# Nanobody design review: glutathione peroxidase

The target was glutathione peroxidase from Rhodospirillales.

Target sequence: MPELRRRMVAGGLLGSLAAAPAVADPTAFDFGFEALEGGALPLSEFRGRVLLVVNTASFCGFTPQYAALQRLHDRYTERGLVVVGVPSEDFNQESGDARRVREFCDTMFGITFPMAGLTHVRGPGAHPFFAWAARRAGPVRWNFHKYLVARDGMHVAGFTSHIPPDAPEVLRLLHTKLSATA

Starting nanobody, numbered sequentially: QVQLVESVGGLVQPGDSLRLSCAASGPTFDNYILAWFRQVPGKEREFVSHIWSDGVTRYADSVEGRFTISRDSAKRTVYLQMNTLAPEDTAAYYCAAVYNYRDSSGKNDWSISWGQGTLVTVSS

The predicted pose of the binder on its target:
């Protein structure tokens, strides 16, 4: 059975109709925010990093957690952590003015990690990142909920408001995710 | 608006201690975030420490372990205990009260009230 004779036919239709590309589930890096100071804050600029995304407010009992978030930023940025603060009025404990939010964060905590603009973080009107994260790791229920996102942008763990961002259970998972390869 | 009155500062030697106090007036003292800031002439005012109504504290890295903030609700007073003072701690020290409120439109905002400042000099 010589298959060699079948090689002599090298014809083909030039254009096949392009198949629609398969739609993959989004990763965290497919989302973006408006930046607190204006302009874009696309999460794609952090691709391959571990993300700690936290919905925030200036006038909450958990607002002192900003200090721990800043310490995590300072300690782990060079190891691949990005902290993203996402201010929200959804729990009625934040200013409706982004400049006032920026002034508060700067004055009281000296925040240098990325901050989004005022964002809805729960319910049907939630920003797409928060809707996506809620399906994977449960919804935001109060200020200072934390989503820890692996380097692949797909694996998400949630931590509720009362869990400090530097609690032992958060740090153990953070260290595991930082040690993984992108 | 809250009125804030700092104690007299001083001239001290390196390694000395000094305690500042600040008396705060206002109807809702227990709701204030109380803070200390400092300013070296020609520089921006910088954060030193704050204490929340529930007693949670924060310190600037440059003073942590040396300075202690505390509050006394009965005396309506915030304190700054400054130990192991060094020449770089020379500054005007300002007491501050931070509070949230709803504006005339019902929207959330915040305000900060400042004391007059008191000079602390650590000789070089």
């Amino acid at each position: 059975m010589p298959e060699l004779r079948r090689r002599m036919v090298a014809g083909g239709l030039l254009g096949s109709l392009a198949a629609a590309p398969a739609v993959a589930d989004p990763t965290a890096f497919d989302f973006g925010f408006e930046a607190l100071e204006g302009g874009a804050l696309p999460l794609s600029e952090f691709r391959g990093r571990v993300l700690l995304v936290v919905n925030t407010a200036s006038f909450c009992g958990f607002t002192p957690q900003y200090a721990a978030l800043q310490r995590l930023h300072d300690r782990y940025t060079e190891r691949g952590l990005v902290v993203v603060g996402v201010p929200s009025e959804d729990f009625n404990q934040e200013s409706g003015d982004a400049r006032r939010v920026r002034e508060f964060c700067d004055t009281m905590f000296g925040i240098t990690f990325p901050m989004a603009g005022l964002t809805h973080v729960r319910g049907p009107g939630a920003h797409p990142f928060f809707a996506w994260a809620a399906r994977r790791a449960g919804p935001v229920r109060w200020n200072f909920h934390k989503y820890l996102v692996a380097r692949d942008g797909m694996h998400v763990a949630g931590f509720t408001s009362h869990i400090p961002p530097d609690a032992p259970e958060v740090l153990r998972l953070l260290h595991t995710k930082l040690s993984a390869t992108a | 608006q809250v009125q804030l009155v700092e104690s007299v500062g001083g001239l001290v030697q390196p390694g000395d201690s000094l305690r500042l106090s600040c008396a705060a007036s206002g109807p809702t003292f227990d709701n204030y975030i109380l803070a200390w800031f400092r300013q070296v002439p020609g520089k921006e005012r910088e954060f030193v420490s704050h204490i929340w109504s529930d007693g949670v504290t924060r310190y600037a890295d440059s003073v942590e372990g040396r300075f202690t903030i505390s509050r006394d609700s009965a005396k309506r007073t915030v304190y700054l205990q400054m130990n192991t003072l060094a020449p770089e701690d020379t500054a005007a020290y300002y007491c501050a009260a931070v509070y949230n409120y709803r504006d005339s439109s019902g929207k959330n905002d915040w305000s900060i009230s400042w004391g007059q400042g008191t000079l602390v000099t650590v000789s070089s």

All structures and verdicts here came from computation, and no affinity was measured.

## Around target Thr107 and Met108

With I33M, predicted affinity fell. The binder's Ile33, in CDR1, had rested against target Met108, and methionine did the same. The contacts did not explain the loss, though a stiffer, branched side chain may have fitted better. The starting design remained the baseline.

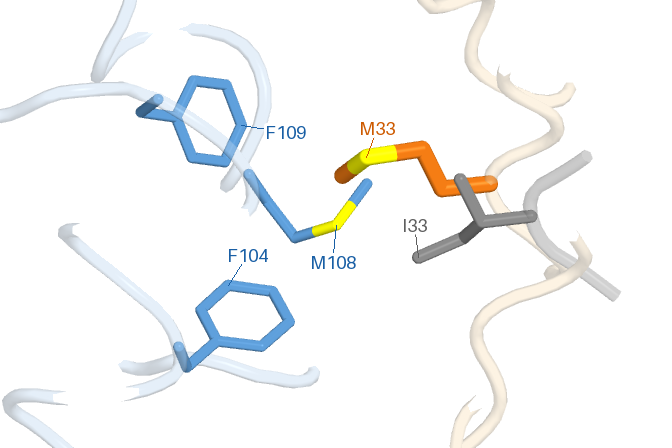
I33M near target Phe104, Met108 and Phe109, with the old side chain gray, the new one orange and target residues blue. Only one of the repeated predictions is pictured each time, with dashes for its possible hydrogen bonds; the text counts only contacts that most of the models share.

The CDR3 swap I112V lowered predicted affinity sharply. The binder's Ile112 had only grazed target Thr107, and the shorter valine made no lasting contact, while binder His50 gained a hydrogen bond to the target's Met108 backbone. Such small changes left the size of the drop unexplained.

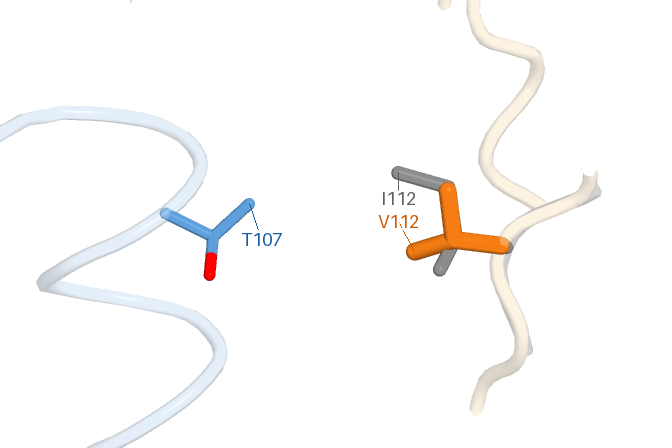
I112V beside target Thr107.

## CDR3 and its neighbours

For N108D with D109A, the computed verdict was much worse. In CDR3, binder Asn108 had lain against target Phe59 and hydrogen-bonded to target Asn92, while binder Asp109 formed a salt bridge with target Arg100. The pair moved the negative charge along one position and left no reliable pose, so neither swap could be blamed alone.

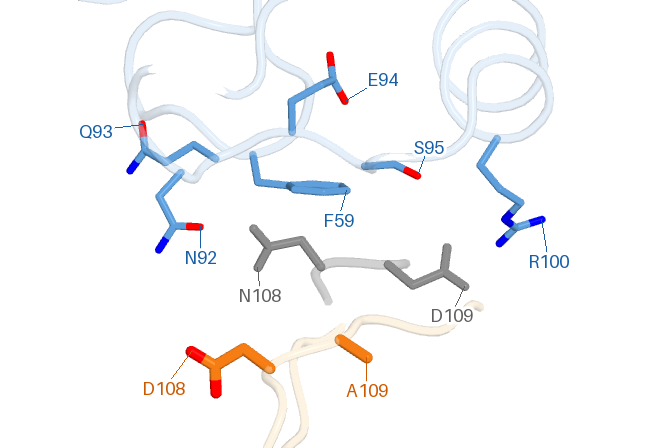
N108D and D109A, laid onto the earlier pose, near target Phe59, Asn92 and Arg100.

The next step, I33T with I112L, gave a far looser predicted binder than the baseline. Threonine offered less nonpolar surface to target Met108, and leucine moved the side-chain branch near target Thr107. Either might have mattered, but the complex was too uncertain to tell.

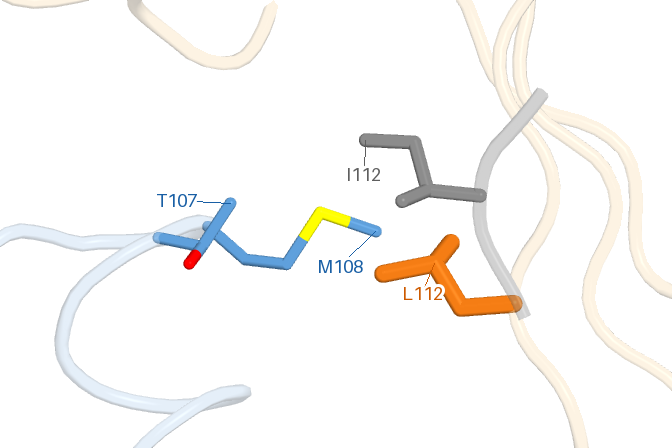
I112L near target Thr107 and Met108.

Against the baseline, W110Y was predicted to bind more weakly. The binder's Trp110, in CDR3, had nestled among target Phe59, Arg100, Glu103 and Phe104. Tyrosine kept most of that packing but met Glu103 through a hydrogen bond instead, and lost the bond to the Arg100 backbone. The site probably favored the broader indole ring and its NH donor.

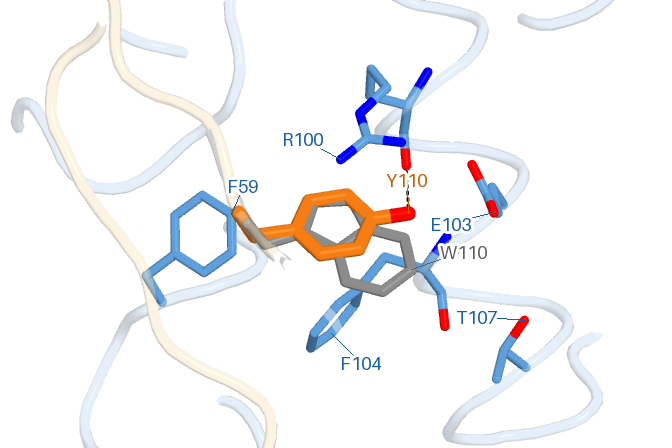
W110Y among target Phe59, Arg100, Glu103 and Phe104.

The N108M variant was expected to bind more tightly, and became the baseline. Methionine gave up the asparagine's hydrogen bonds to target Asn92 but stayed against target Phe59. A flexible, sulfur-containing chain suits an aromatic face, which may have outweighed the lost bonds.

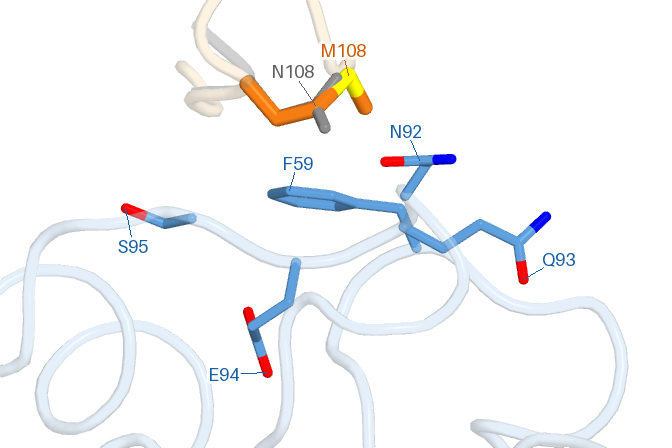
N108M near target Phe59 and Asn92.

With I33M, D109H and W110L together, predicted affinity plunged. The step altered the binder's contact with target Met108, removed the acid facing target Arg100 and shrank the ring beside target Phe104. No dependable pose emerged to separate these effects.

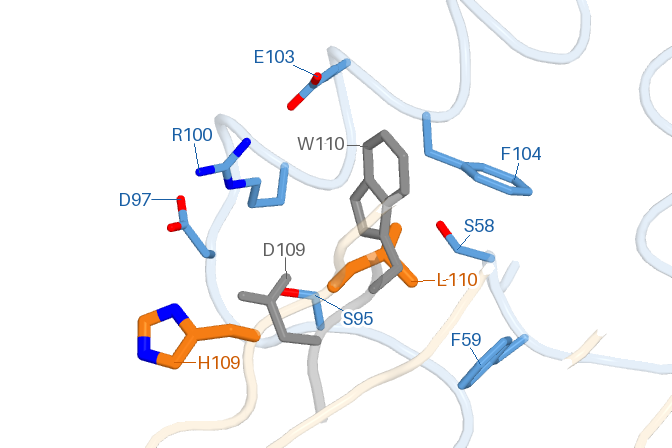
W110L and D109H near target Phe59, Arg100 and Phe104.

Combining V56Y, D109Y and S111N cut predicted affinity heavily. In CDR2, binder Val56 had sat against target Pro64, while in CDR3 Asp109 had paired with target Arg100 and Ser111 had brushed it. All the replacements were larger, so crowding was plausible, but the model could not place the binder with confidence.

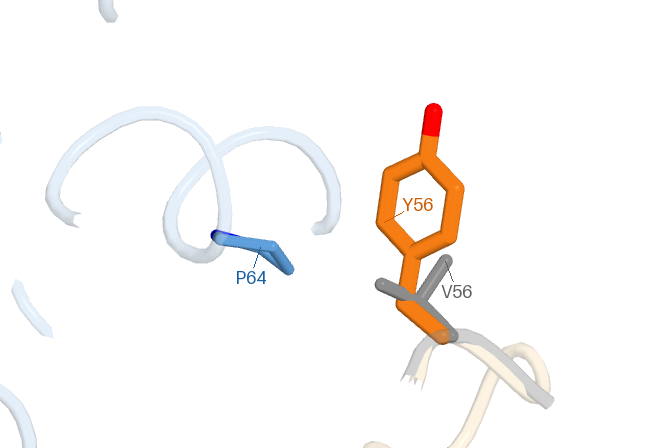
V56Y, laid onto the earlier pose, beside target Pro64.

On its own, D109L came out much worse in the prediction, with no trustworthy pose. Leucine could offer neither a charge nor a hydrogen bond to target Arg100, the aspartate's former partner. This suggested that a purely nonpolar side chain was a poor neighbour for that arginine.

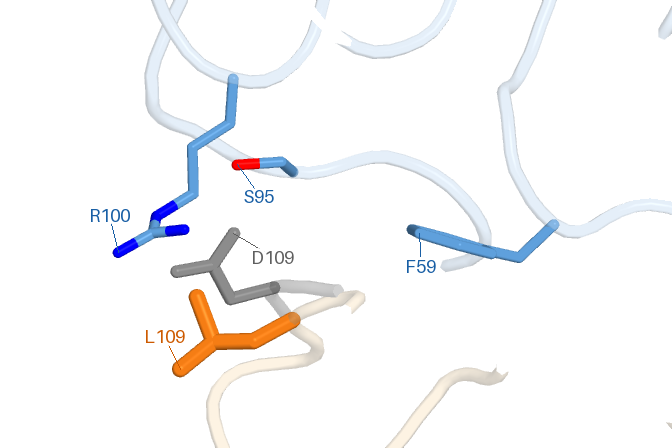
D109L near target Phe59, Ser95 and Arg100.

## CDR2 and CDR3 across the hydrophobic face

The pairing of H50L with R102P made a far looser predicted binder. In CDR2, binder His50 had pressed against target Met108 and Phe109, whereas binder Arg102, in CDR3, had only skimmed target Asn92. Losing the flat ring or constraining the loop with proline could each have hurt, and the pose was unresolved.

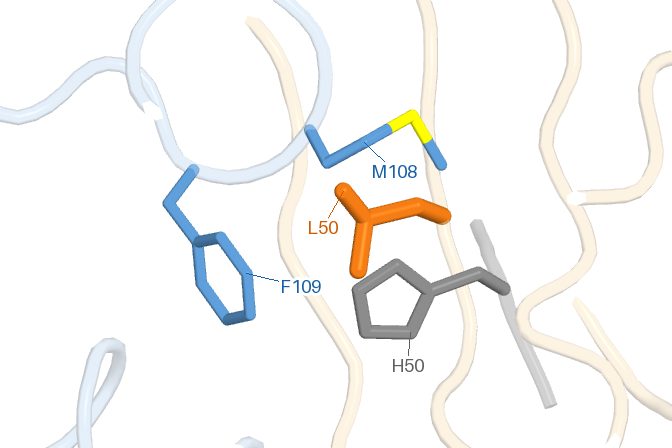
H50L beside target Met108 and Phe109.

Next to the baseline, W52I with N100L was predicted to bind much more weakly. The binder's Trp52, in CDR2, had spanned target Thr63, Pro64 and Phe109, but isoleucine reached only Pro64. At binder position 100 in CDR3, leucine kept the asparagine's contact with target Phe59. Lost aromatic coverage was the likelier cause, though it was not tested alone.

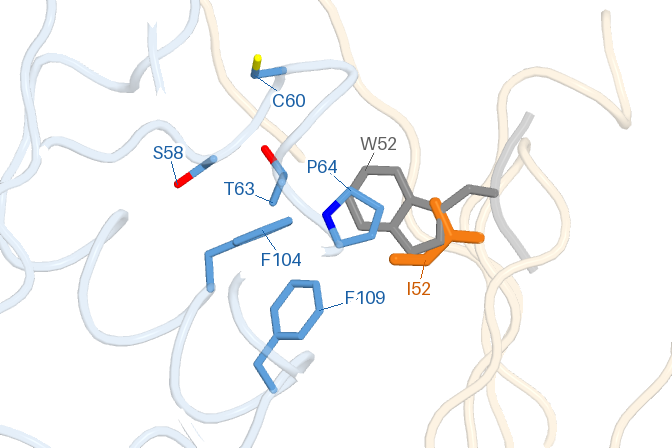
W52I near target Thr63, Pro64 and Phe109.

The variant carrying D109Y and W110K was expected to bind far less tightly. It removed the salt bridge to target Arg100 and put a positive lysine where tryptophan had packed against that arginine and target Phe104. Repulsion and lost packing were both possible, but no convincing complex was modelled.

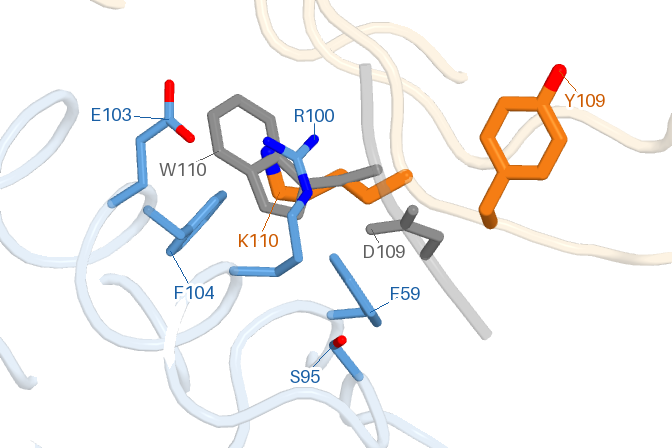
W110K and D109Y, laid onto the earlier pose, near target Phe59, Arg100 and Phe104.

With R58G, R102K and D109T, predicted affinity dropped steeply and the pose became uncertain. In CDR2, binder Arg58 had lain against target Ala67 and Phe109 and hydrogen-bonded to the target backbone at Met108 and Phe109. Glycine left no side chain for either job, but the swaps near target Asn92 and Arg100 could also have contributed.

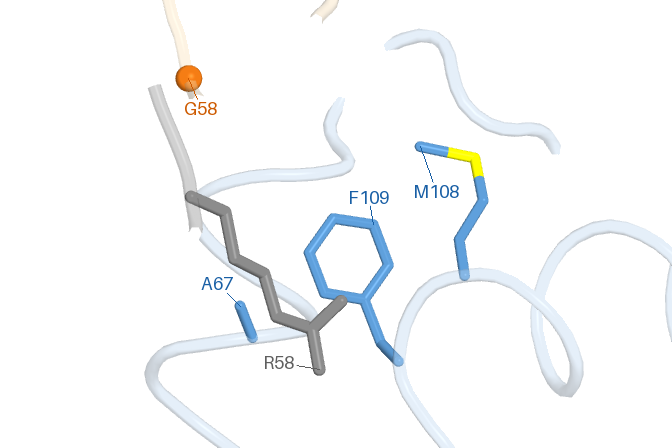
R58G near target Ala67, Met108 and Phe109.

Together, H50W, R102H and W110E greatly reduced predicted affinity. They added bulk against target Met108 and Phe109, shortened a side chain near target Asn92, and put an acid in place of the ring beside target Glu103 and Phe104. Without a credible pose, the cause stayed open. The N108M design was still the baseline.

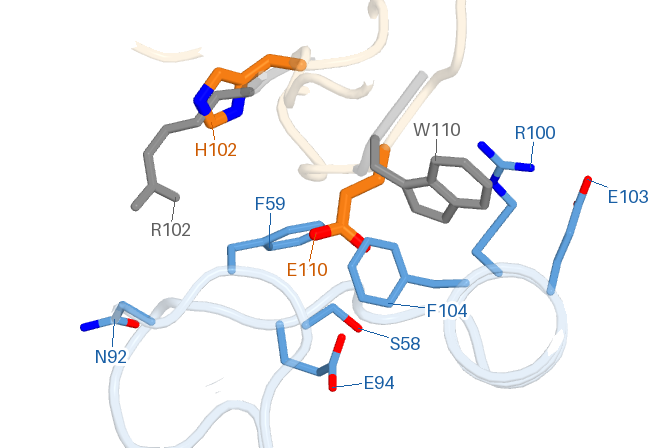
W110E and R102H, laid onto the earlier pose, near target Asn92, Glu103 and Phe104.

## The flanks at target Pro64 and Phe59

For D54N, R58M and K107N, the computed verdict was better, and all were carried forward. The binder's new Asn54, in CDR2, hydrogen-bonded to the backbone of target Gly61, where aspartate had made no stable contact. Binder Met58 lost the arginine's hydrogen bonds but added target Pro64 to its packing, plausibly suiting that nonpolar patch. Position 107 in CDR3 stayed clear of the target.

Elsewhere, binder His50 bonded to the target's Met108 backbone, and binder Asp61 came near the like charge of target Asp74. No single swap could be credited.

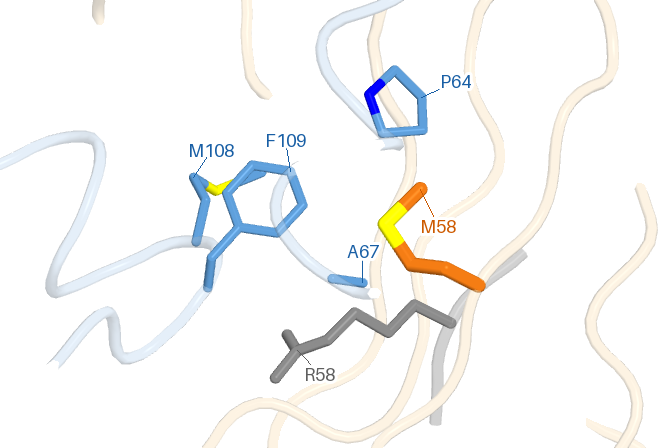
R58M near target Pro64, Ala67 and Phe109.

The following step, M58V with M108N, gave a tighter predicted binder and became the baseline. Binder Val58 let go of target Ala67 but held Pro64 and Phe109. At binder position 108, methionine had by then been contacting target Phe59, Gln93 and Ser95. The restored asparagine kept Phe59 and hydrogen-bonded to target Asn92 and the Glu94 backbone, while binder Arg102 also bonded to Asn92. Since methionine had earlier beaten asparagine, either valine drove the gain or the preference depended on the surrounding swaps.

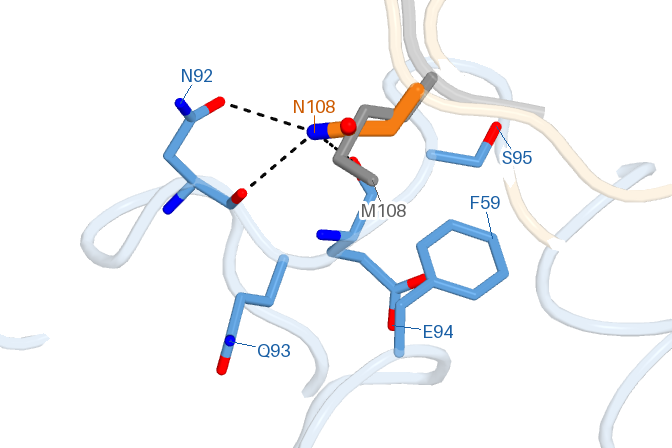
M108N near target Phe59, Asn92 and Glu94.

Compared with the baseline, D109Q was predicted to bind about equally, and was not kept. Glutamine lost the salt bridge and only lightly touched target Phe59 and Arg100, while binder Asn108 gained packing against target Glu94. The charge therefore seemed dispensable in this background, perhaps because glutamine, unlike leucine, was still polar.

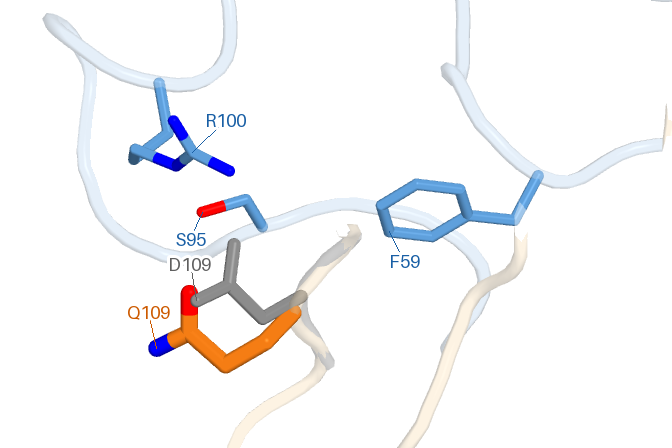
D109Q near target Phe59 and Arg100.

The variant with N100V and N108H was expected to bind about as well as the baseline, which stayed. Binder Val100 kept the contact with target Phe59. Binder His108 retained Phe59 and the Asn92 hydrogen bonds, and lay along target Asn92, Gln93 and Glu94, but lost the Glu94 backbone bond. Binder Asp61 also formed a salt bridge with target Arg75. Gains and losses may have cancelled.

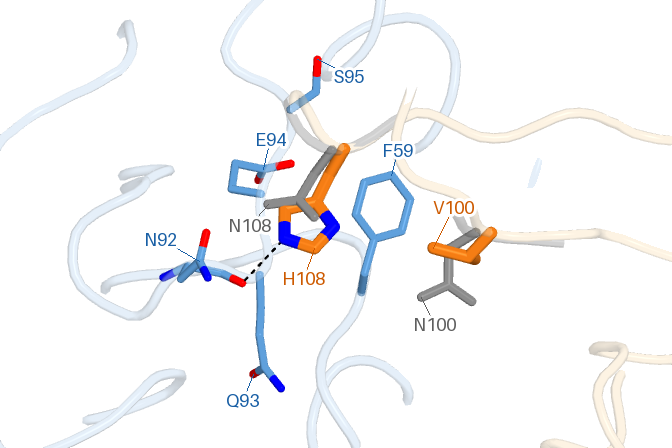
N108H and N100V near target Phe59, Asn92 and Glu94.

## What the target wants

The best design carried D54N, R58V and K107N. It had a confidently modelled interface and was predicted to bind far better than the start.

Final sequence: QVQLVESVGGLVQPGDSLRLSCAASGPTFDNYILAWFRQVPGKEREFVSHIWSNGVTVYADSVEGRFTISRDSAKRTVYLQMNTLAPEDTAAYYCAAVYNYRDSSGNNDWSISWGQGTLVTVSS

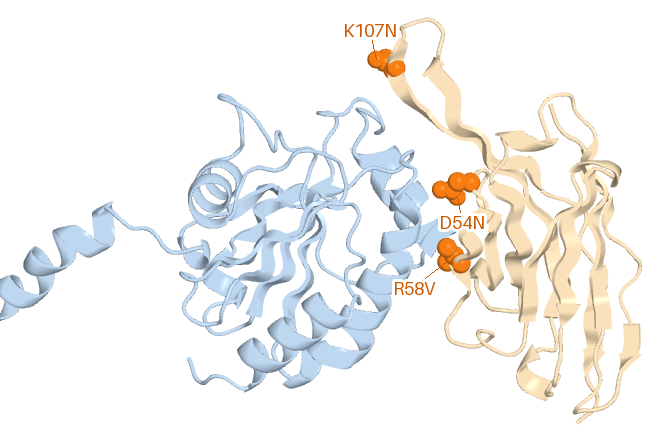
The final complex, with the target pale blue, the binder pale orange and side chains that differ from the start as orange spheres.

The predictions favored large aromatics at two binder positions: Trp110 against target Phe59, Arg100, Glu103 and Phe104, and probably Trp52 across target Thr63, Pro64 and Phe109. Binder Phe37, Phe47, His50, Val56, Val58 and Val98 covered the mostly nonpolar surface formed by target Pro64, Thr107, Met108 and Phe109. At the edge, binder Asp61 and Glu64 formed salt bridges with target Arg71, though neither was varied.

Binder position 109 did best with aspartate or glutamine facing target Arg100. Position 108 accepted asparagine, methionine or histidine against target Phe59, depending on context, and the best designs had a nonpolar side chain at 58. The predictions argued against shrinking either tryptophan, putting leucine at 109, or assuming that conservative swaps at Ile33 and Ile112 were harmless.